# Nanobody design against ribosomal protein L7ae

The target is 50S ribosomal protein L7ae from a Bacillota bacterium, possibly a single domain of it.

Target sequence: MNKLITILGFAQKAGKIASGETATEQVINRKKACLVLVALDASAGTSAKFMELCLKNNIPVFNAGLKLELGNAIGRSPRSCIAFLDNGFARAAIEALKATTEV

Starting nanobody, numbered sequentially along the chain: QVQLQESGGGLVQAGGSLRLSCAASGRTSDIYLIAWFRQTPGKEREFVAAINKLQYRTLYADSVKGRLTISRGNAKNTVSLQMNVLKPDDTAVYYCAAAFAYHPDGRQYWGQGTQVTVSS

Co-folded model of the target and the binder:
């Protein structure tokens, strides 16, 4: 989790994050999203929506972090979903997700 | 290159059960997620359920919550969809899809589908 939070912070500073449901949906549909994270405490409807959108658009999608944790990592209020807009940050985030088994 | 094969579809009375299976073959080691979708004539494919192999997490559409269970199958590289308390509205062609964490060619892999028909 600490590695993922750090990567989110760097990606946000680099301008490579879209966050919130509307902005995330837009970057998925415009094929700019490289990875989507959906908060563990997001509603089932939100989680299913973004799972479907990401699969239809060939974008990796993972559940990770609480809304508060995701928001804090990027200096924003709680976020149910976040998109990485850069393949380098996306790959680093996926590797961080593999290396942790935190619930 | 990955091939997906669905099985277990058929005709069942309302309230009955079916177990669908999705078997993956080929270069399966990079698959991180298997999902089930369904489609009725004249409608877009609808998300049903997914299992994330990296996070050991499952996700369900609201319309099937509590009635359907996605799990690892008994055979290697298989995923099962247990379908209970089936309704006529569950009648559809059910597809499995495989997703990769790294998509160098952006390719998604789908099975050919298995028909589920629920009669009154």
């Amino acid at each position: 989790m600490n590695k993922l939070i750090t990567i989110l912070g760097f990606a946000q500073k680099a301008g490579k994050i879209a966050s919130g449901e509307t902005a995330t949906e837009q970057v998925i549909n415009r094929k700019k999203a490289c990875l989507v994270l959906v908060a563990l405490d997001a509603s089932a409807g939100t989680s299913a929506k973004f799972m479907e959108l990401c699969l239809k658009n060939n974008i990796p999608v993972f559940n990770a972090g609480l809304k508060l944790e995701l928001g804090n990592a990027i200096g924003r209020s709680p976020r149910s979903c976040i998109a990485f807009l850069d393949n380098g940050f996306a790959r680093a985030a996926i590797e961080a997700l593999k290396a942790t088994t935190e619930v | 290159q990955v091939q997906l094969q669905e099985s277990g579809g058929g005709l069942v009375q309302a309230g009955g059960s079916l177990r669908l299976s999705c078997a993956a073959s080929g270069r399966t080691s990079d698959i991180y997620l298997i999902a089930w979708f369904r489609q009725t004539p004249g409608k877009e494919r609808e998300f049903v359920a997914a299992i994330n192999k990296l996070q050991y997490r499952t996700l369900y559409a609201d319309s099937v919550k509590g009635r359907l269970t996605i799990s690892r199958g008994n055979a290697k590289n298989t995923v099962s969809l247990q379908m209970n308390v089936l309704k006529p509205d569950d009648t559809a062609v059910y597809y499995c899809a495989a997703a990769f964490a790294y998509h160098p060619d952006g390719r998604q892999y789908w099975g050919q589908g298995t028909q589920v028909t629920v009669s009154s």

Every structure here, and every gain, loss or tie in binding, is computed rather than measured.

Variant 1. The mutation is Ala101 to Val in CDR3, where the alanine rests against the target's Ile94. Relative to the starting design, it is likely to benefit binding. Valine lightly touches the target's Pro60, Phe62 and Ile94, and the binder's Tyr32 and Asn52 gain packing nearby, although its Tyr102 loses a hydrogen bond to target Glu95. A somewhat larger nonpolar side chain probably suits this hydrophobic patch. The variant becomes the incumbent.

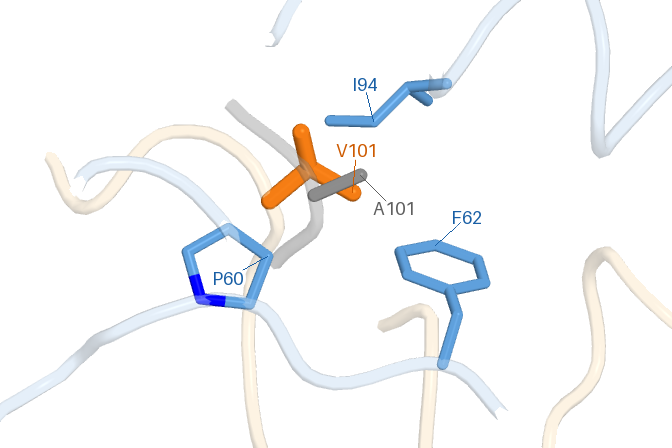
Ala101 to Val, with the old side chain in gray, the new one in orange, and target residues Pro60, Phe62 and Ile94 in blue. Each close-up shows one of several predicted models, with close polar atoms joined by dashes; a bond that most other predictions lack is treated as absent in the text.

Variant 2. Gln108 in CDR3, which lies against the target's Lys56 and hydrogen-bonds to its backbone, changes to Thr. In the modelled complex, this variant binds more favorably than the incumbent. Threonine packs against target Leu55, bonds to its backbone and makes hydrogen bonds with target Asn58, which the binder's His103 releases. A short side chain with both a hydroxyl and a methyl seems well matched to the end of this helix. Thr108 is carried forward.

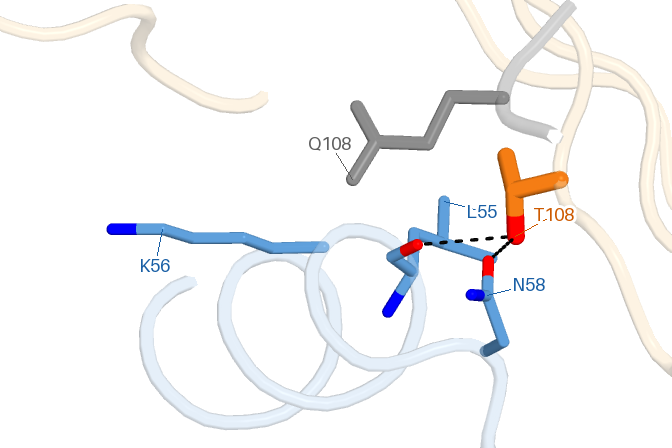
Gln108 to Thr beside target Leu55, Lys56 and Asn58.

Variant 3. Tyr32 in CDR1 changes to Asn. The tyrosine meets a target strand, hydrogen-bonding to the backbone of Val61 and packing against Phe62. It would seem that the mutation leaves predicted affinity much lower. No reliable pose emerges, so there are no new contacts to read. With these neighbors, asparagine may be too small to replace the ring. The incumbent stays.

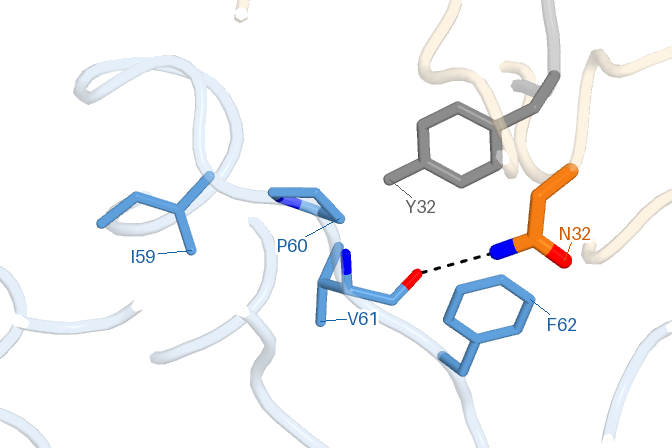
Tyr32 to Asn near target Ile59, Pro60, Val61 and Phe62.

Variant 4. Asn52 to Arg in CDR2 comes with Gly106 to Ala in CDR3. The asparagine contacts the target's Phe62, and the glycine grazes its Asn58. With both introduced, the computed verdict is a severe impairment. The binder cannot be placed with confidence, and this variant alone cannot show which mutation is responsible. Neither is kept.

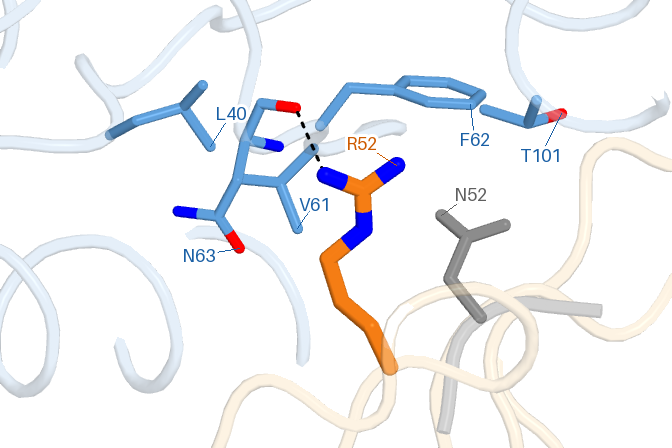
Asn52 to Arg, with target Leu40, Val61, Phe62, Asn63 and Thr101.

Variant 5. Leu54 changes to Thr in CDR2, and Tyr102 to Lys in CDR3. The leucine packs against the target's Phe62 and Lys98 and shares a backbone hydrogen bond with its Ala99, while the tyrosine lies on target Arg91. The expectation is that this pair greatly weakens binding. Thr54 only brushes target Thr101, and Lys102 finds no lasting partner. Lost hydrophobic packing and a positive charge placed near Arg91 are both plausible causes. The incumbent is unchanged.

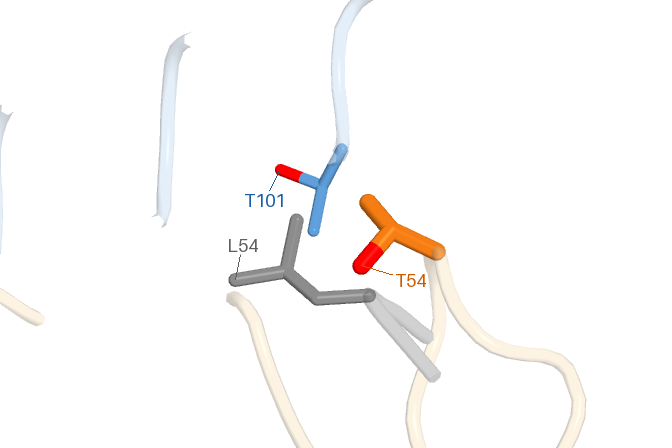
Leu54 to Thr near target Thr101, with the old binder superimposed on the new pose.

Variant 6. Asn52, which contacts the target's Phe62, changes to Arg on its own. Relative to the incumbent, this is likely to be strongly detrimental to binding. Again no dependable pose is found, so Arg52 is enough to account for variant 4, and Gly106 to Ala remains unjudged. The long side chain may lack room among its present neighbors. It is not adopted.

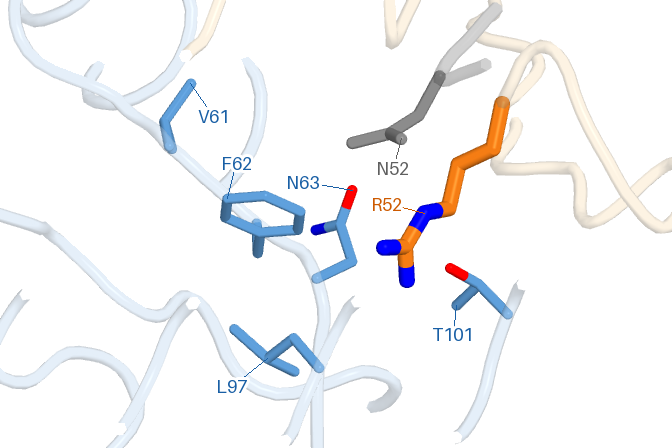
Asn52 to Arg, with target Val61, Phe62, Asn63, Leu97 and Thr101.

Variant 7. The mutations are Leu33 to Ile in CDR1, and Phe100 to Gly, Tyr102 to Arg and Arg107 to Phe in CDR3. Leu33 packs against the target's Met51 and Leu55, and Tyr102 against its Arg91; Phe100 and Arg107 skim target Pro60 and Asn58, respectively. In the model, this variant binds far less favorably than the incumbent and has no trustworthy pose. Removing two aromatic residues may disturb the shape of CDR3, but no single cause can be assigned. All four are dropped.

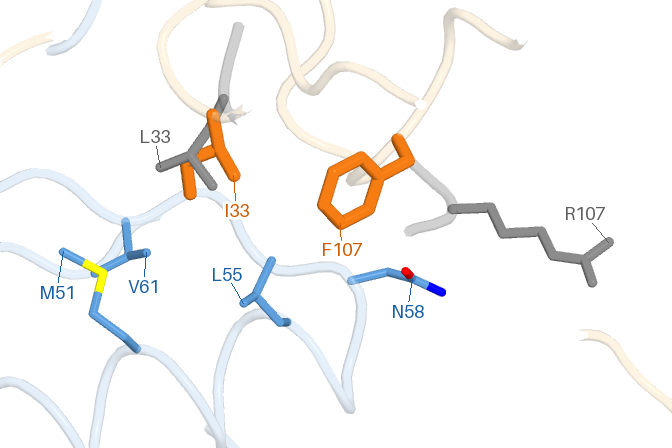
Leu33 to Ile and Arg107 to Phe, with target Met51, Leu55, Asn58 and Val61.

Variant 8. Tyr32 changes to Leu and Tyr102 to Phe. The first holds the target's Val61 backbone and Phe62, and the second rests on its Arg91. Predicted affinity appears to end up lower. Phe102 keeps the Arg91 contact, and Leu32 packs against target Phe62 and Ile94 but cannot make the side-chain hydrogen bond to Val61. That loss may matter, though contacts from the binder's Leu33, Leu54 and Gln55 also go, while its Asn52 gains bonds to target Asn63. The incumbent stands.

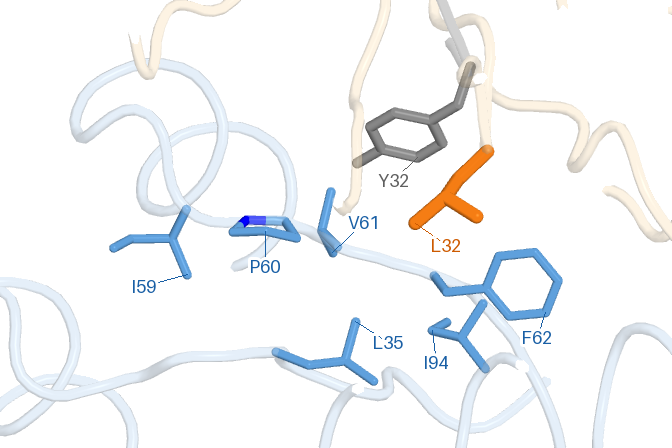
Tyr32 to Leu among target Leu35, Ile59, Pro60, Val61, Phe62 and Ile94.

Variant 9. Tyr32 to Asp is paired with Val101 to Thr. Both original residues pack against the target's Phe62; the tyrosine also bonds to its Val61 backbone, and the valine touches its Ile94. If the pair is introduced, the predicted verdict is a large impairment. No credible pose results. A charge and a hydroxyl are probably costly to bury on this nonpolar patch, although their effects cannot be separated. Both are discarded.

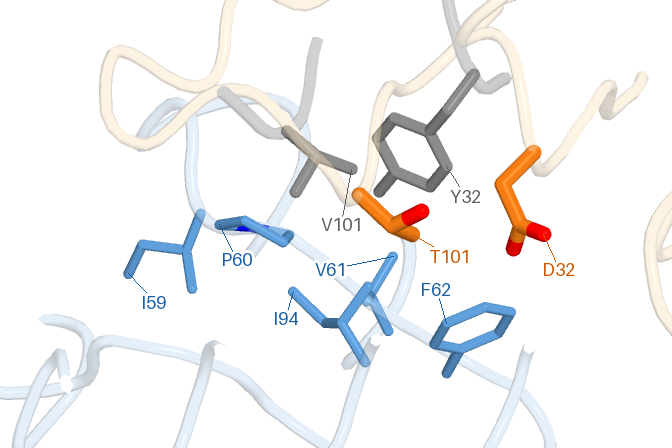
Val101 to Thr and Tyr32 to Asp, with target Ile59, Pro60, Val61, Phe62 and Ile94.

Variant 10. In CDR2, Leu54 changes to Ser and Gln55 to Asp. Both touch the target's Phe62, with the leucine also engaging its Lys98 and Ala99, and the glutamine bonding to its Asn63 backbone. The forecast is that binding weakens sharply. Ser54 lies against target Thr101, Asp55 has no stable contact, and the binder's Asn52 leaves Phe62. New framework bonds to target Lys56 apparently cannot offset CDR2 losing its hold on that ring. The incumbent remains.

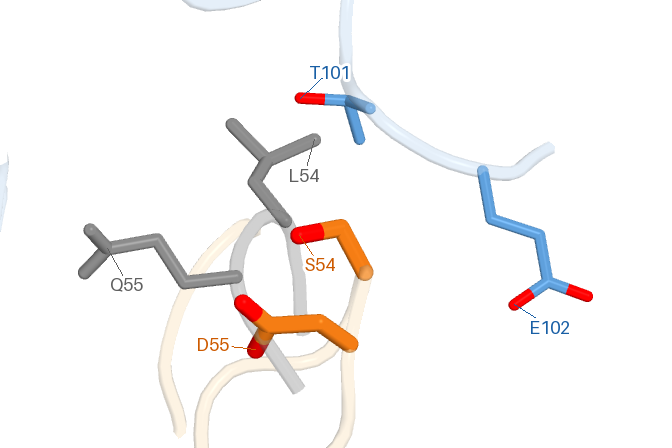
Leu54 to Ser and Gln55 to Asp near target Thr101 and Glu102, with the old binder overlaid on the new pose.

Variant 11. Leu54, in contact with the target's Phe62, Lys98 and Ala99, changes to Lys. Compared with the incumbent, this is likely to harm binding substantially. Lysine sits against target Thr101 instead, and the binder's Asn52 and Gln55 both come off Phe62, despite framework gains at target Lys56. This single mutation suggests that, in the current pose, leucine anchors CDR2 on the hydrophobic surface. Leu54 is retained.

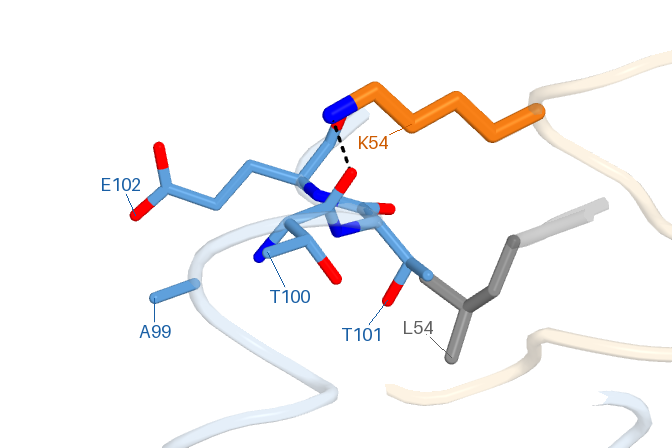
Leu54 to Lys beside target Ala99, Thr100, Thr101 and Glu102, with the old binder placed on the new pose.

Variant 12. The mutations are Tyr32 to Asn, Asn52 to Arg and, in CDR3, Ala99 to Gln and Pro104 to Ser. Tyr32 bonds to the target's Val61 backbone and, like Asn52, contacts its Phe62; the binder's Ala99 just reaches target Leu55, and Pro104 has no regular partner. In the computed complex, this variant binds more favorably than the incumbent, and the pose shifts. Asn32 and Arg52 both bond to the Val61 backbone and pack against Phe62, with Arg52 also bonding to target Asn63. Gln99 packs against target Leu55 and Pro60 and bonds to the backbone of Ile59 and Val61, while Ser104 meets target Ala90 and Arg91. The binder's Leu54 moves to target Thr101. Asn32 and Arg52 each fared badly alone, so their value evidently depends on context: the smaller residue 32 may make room for a shared network along the strand. No one mutation can take the credit, and all four enter the incumbent.

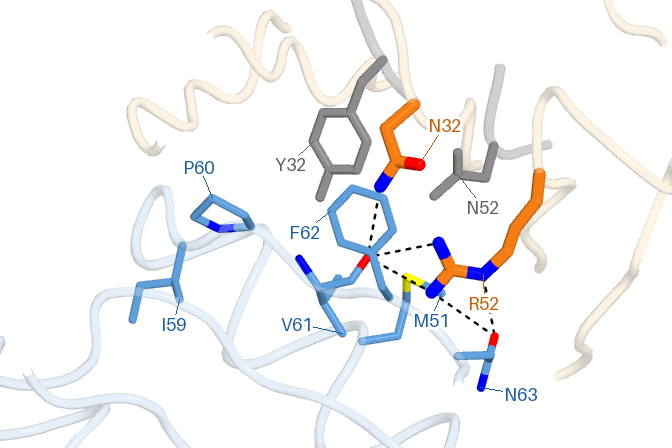
Tyr32 to Asn and Asn52 to Arg, with target Met51, Ile59, Pro60, Val61, Phe62 and Asn63.

Variant 13. Leu33 changes to Asn, and Leu59 in CDR2 to Pro. Both leucines lie on a target helix, the first against Met51 and Leu55 and the second against Ser47 and Met51. The pair seems to leave modelled affinity lower. Asn33 keeps Met51 and bonds to the target's Val61 backbone, while the binder's Arg52 loses both Val61 and Phe62. Pro59 touches target Ser47 and Ala48 but not Met51. Competition for Val61 or thinner cover on the helix could be responsible. Neither mutation is kept.

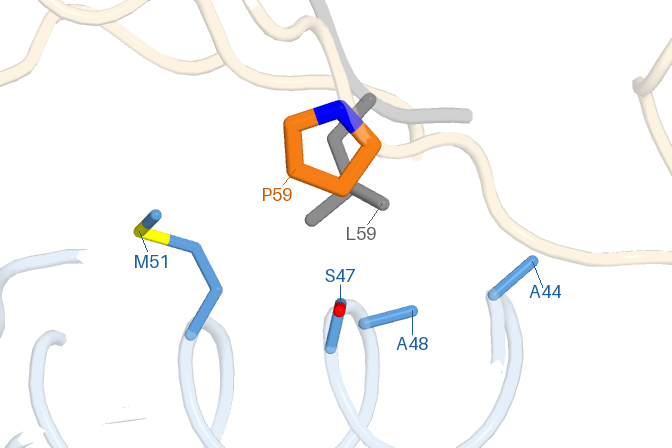
Leu59 to Pro against target Ala44, Ser47, Ala48 and Met51.

Variant 14. The mutations are Asp30 to Ser in CDR1, Leu54 to Gly, Val101 to Lys and Ser104 to Gly. Asp30 grazes the target's Lys98, Leu54 rests on its Thr101, and Ser104 on its Ala90 and Arg91. Val101 packs against target Pro60, Phe62 and Ile94 and has a backbone bond to Lys98. With all four introduced, the computed verdict is a major impairment. Ser30 and Gly104 make no persistent contact, Gly54 brushes target Val103, and Lys101 only skims Phe62 and Ile94. The binder's His103 also loses its bond to Arg91. A charge on the hydrophobic patch is a reasonable suspect, but it is not isolated. The incumbent holds.

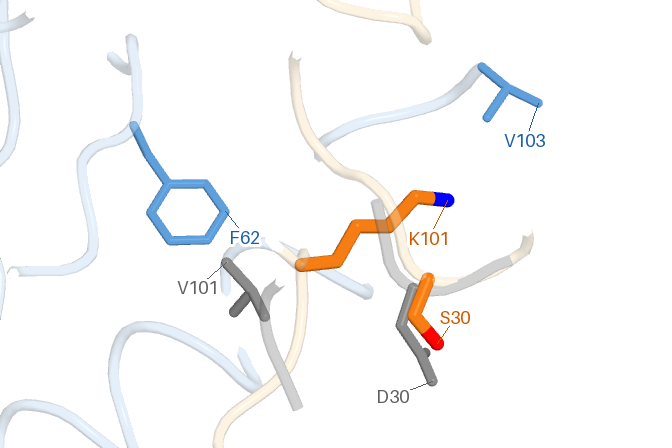
Val101 to Lys and Asp30 to Ser, with target Phe62 and Val103 and the old binder superimposed on the new pose.

Variant 15. Leu33, which packs against the target's Met51 and Leu55, changes to Val, and Leu54, which rests on its Thr101, changes to Lys. The prediction is that the pair strengthens binding. Val33 keeps Met51, Lys54 lightly touches target Lys98 and Thr100, and the framework's Phe47 gains a backbone bond to target Glu52. Lysine is probably tolerated here, unlike in variant 11, because position 54 no longer anchors the binder on Phe62. The contacts do not clearly explain the gain or say which mutation supplies it. Both are carried forward.

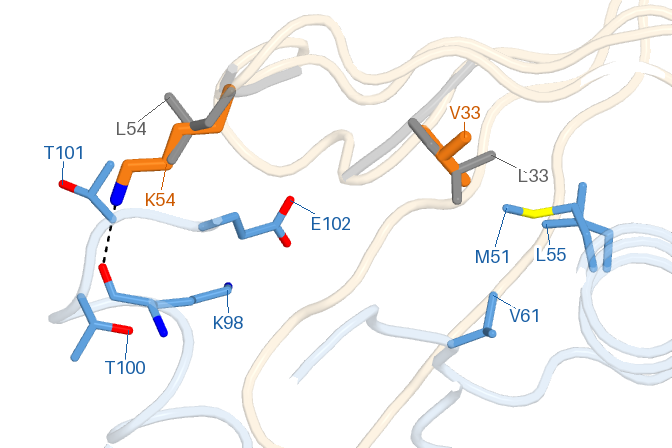
Leu54 to Lys and Leu33 to Val, with target Met51, Leu55, Val61, Lys98, Thr100, Thr101 and Glu102.

Variant 16. Asn32 changes to Trp, Arg52 to Leu, Arg57 to Tyr in CDR2, and His103 to Glu in CDR3. The first two bond to the target's Val61 backbone and contact its Phe62, with Arg52 also holding Asn63. Arg57 bonds to the backbone of target Leu40, and His103 to target Arg91. Relative to the incumbent, the set is likely to be very detrimental to binding. Trp32 preserves the Val61 bond, but Leu52 and Tyr57 merely pack against Asn63. Glu103 does not engage Arg91, despite its opposite charge. The loss of several hydrogen bonds probably outweighs the added nonpolar bulk. None is adopted.

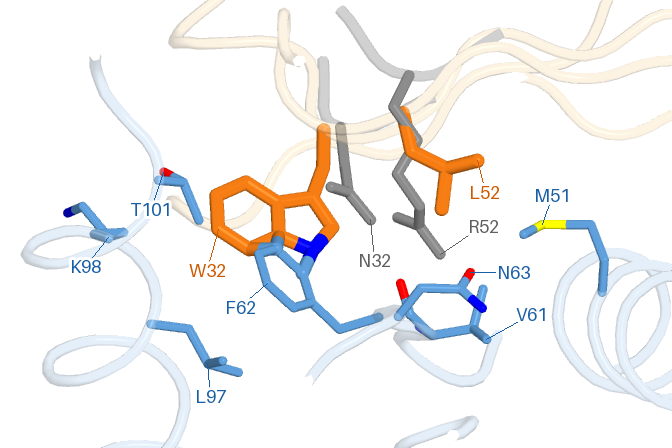
Asn32 to Trp and Arg52 to Leu, with target Met51, Val61, Phe62, Asn63, Leu97, Lys98 and Thr101.

Variant 17. Arg57 and Arg107 both change to Lys. Arg57 packs against the target's Leu40 and bonds to its backbone, while Arg107 skims its Asn58. In the model, this variant binds about as favorably as the incumbent. Lys57 only brushes Leu40, and Lys107 keeps the light touch on Asn58. The Leu40 bond therefore seems dispensable, at least when the positive charge is preserved. The incumbent keeps its arginines.

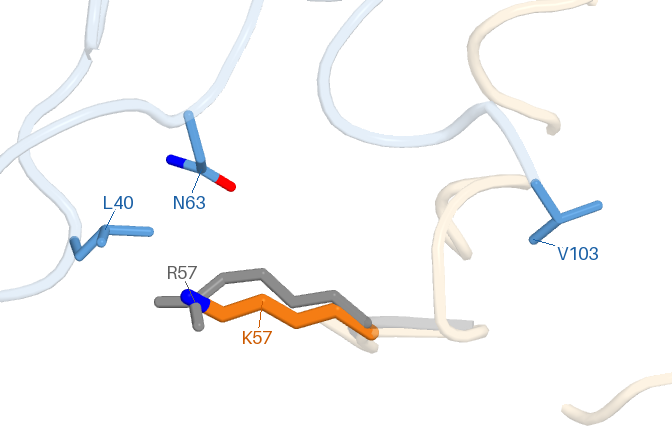
Arg57 to Lys near target Leu40, Asn63 and Val103.

Variant 18. The mutations are Arg52 to Tyr, Arg57 to Phe, Leu59 to Ala and Thr108 to Phe. On the target, Arg52 holds Val61, Phe62 and Asn63; Arg57 holds Leu40; Leu59 covers Ser47, Ala48 and Met51; and Thr108 bonds to Leu55 and Asn58. Together they would seem to leave predicted affinity far lower. No convincing pose is obtained. Three hydrogen-bonding side chains become bulky rings while a helix contact is trimmed, so the damage may have several sources. The incumbent stays.

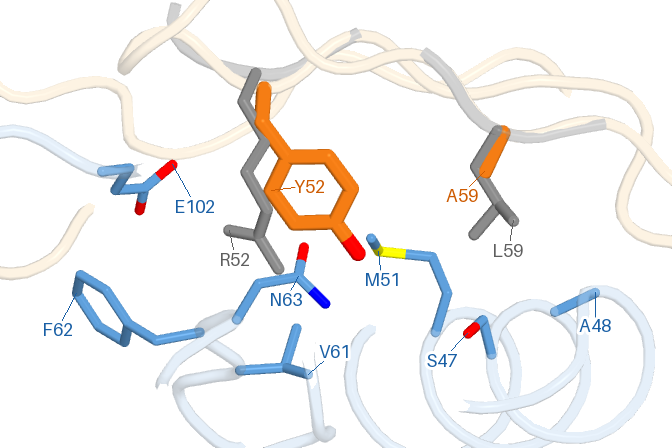
Arg52 to Tyr and Leu59 to Ala, overlaid on the earlier design's pose, with target Ser47, Ala48, Met51, Val61, Phe62, Asn63 and Glu102.

Variant 19. Ala50 in CDR2, which packs against the target's Met51, changes to Leu. If it is introduced, the predicted verdict is impairment. Leucine still contacts Met51, but the binder's Val33 and Phe47 no longer do, and its Glu44 loses the salt bridge to target Lys56. The larger side chain probably crowds its neighbors off the methionine, which new contacts at target Lys98 and Ala44 do not make up for. Ala50 is retained.

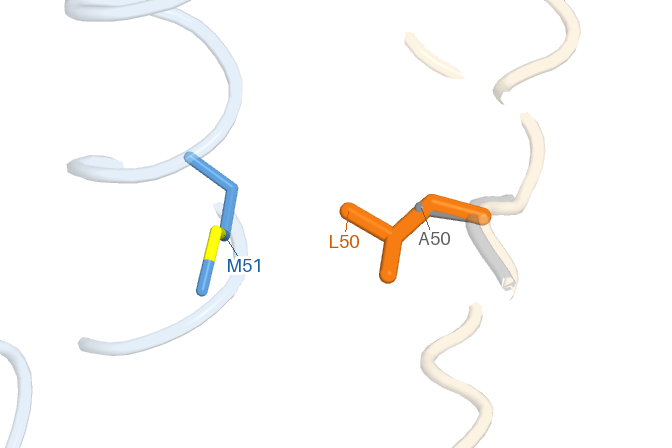
Ala50 to Leu against target Met51.

The best design overall is variant 15, which has a confidently modelled interface and is predicted to bind far better than the start. It carries Tyr32 to Asn, Leu33 to Val, Asn52 to Arg, Leu54 to Lys, Ala99 to Gln, Ala101 to Val, Pro104 to Ser and Gln108 to Thr.

Final sequence: QVQLQESGGGLVQAGGSLRLSCAASGRTSDINVIAWFRQTPGKEREFVAAIRKKQYRTLYADSVKGRLTISRGNAKNTVSLQMNVLKPDDTAVYYCAAQFVYHSDGRTYWGQGTQVTVSS

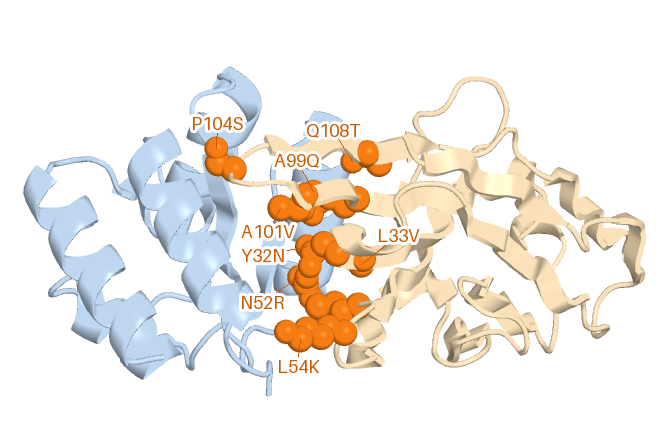
The whole final complex, with the target in pale blue, the binder in pale orange, and side chains that differ from the start as orange spheres.

The predictions favor a binder that hydrogen-bonds to the target's strand backbone and covers the nonpolar surfaces on either side. At the strand, the binder's Asn32, Arg52 and Gln99 all bond to target Val61. They are best treated as a set, introduced with Ser104, since Asn32 and Arg52 are each unfavorable alone. On one side, position 101 favors a compact hydrophobic residue such as valine against target Pro60, Phe62 and Ile94, with the binder's His103 and Ser104 reaching target Arg91. On the other, target Met51 is enclosed by the binder's nonpolar Val33, Phe47, Ala50 and Leu59. At the end of that helix, the models favor a short polar residue, threonine, at binder position 108 against target Leu55 and Asn58, while the framework's Phe37, Glu44 and Arg45 engage target Lys56.

The predictions argue against enlarging binder position 50, and against replacing Leu54 while it still packs on target Phe62. Less certainly, because the mutations come in groups, they disfavor polar or charged residues at position 101, the loss of Arg52's hydrogen bonds, and an aromatic ring at position 108. Positions 57 and 107 appear to accept either arginine or lysine.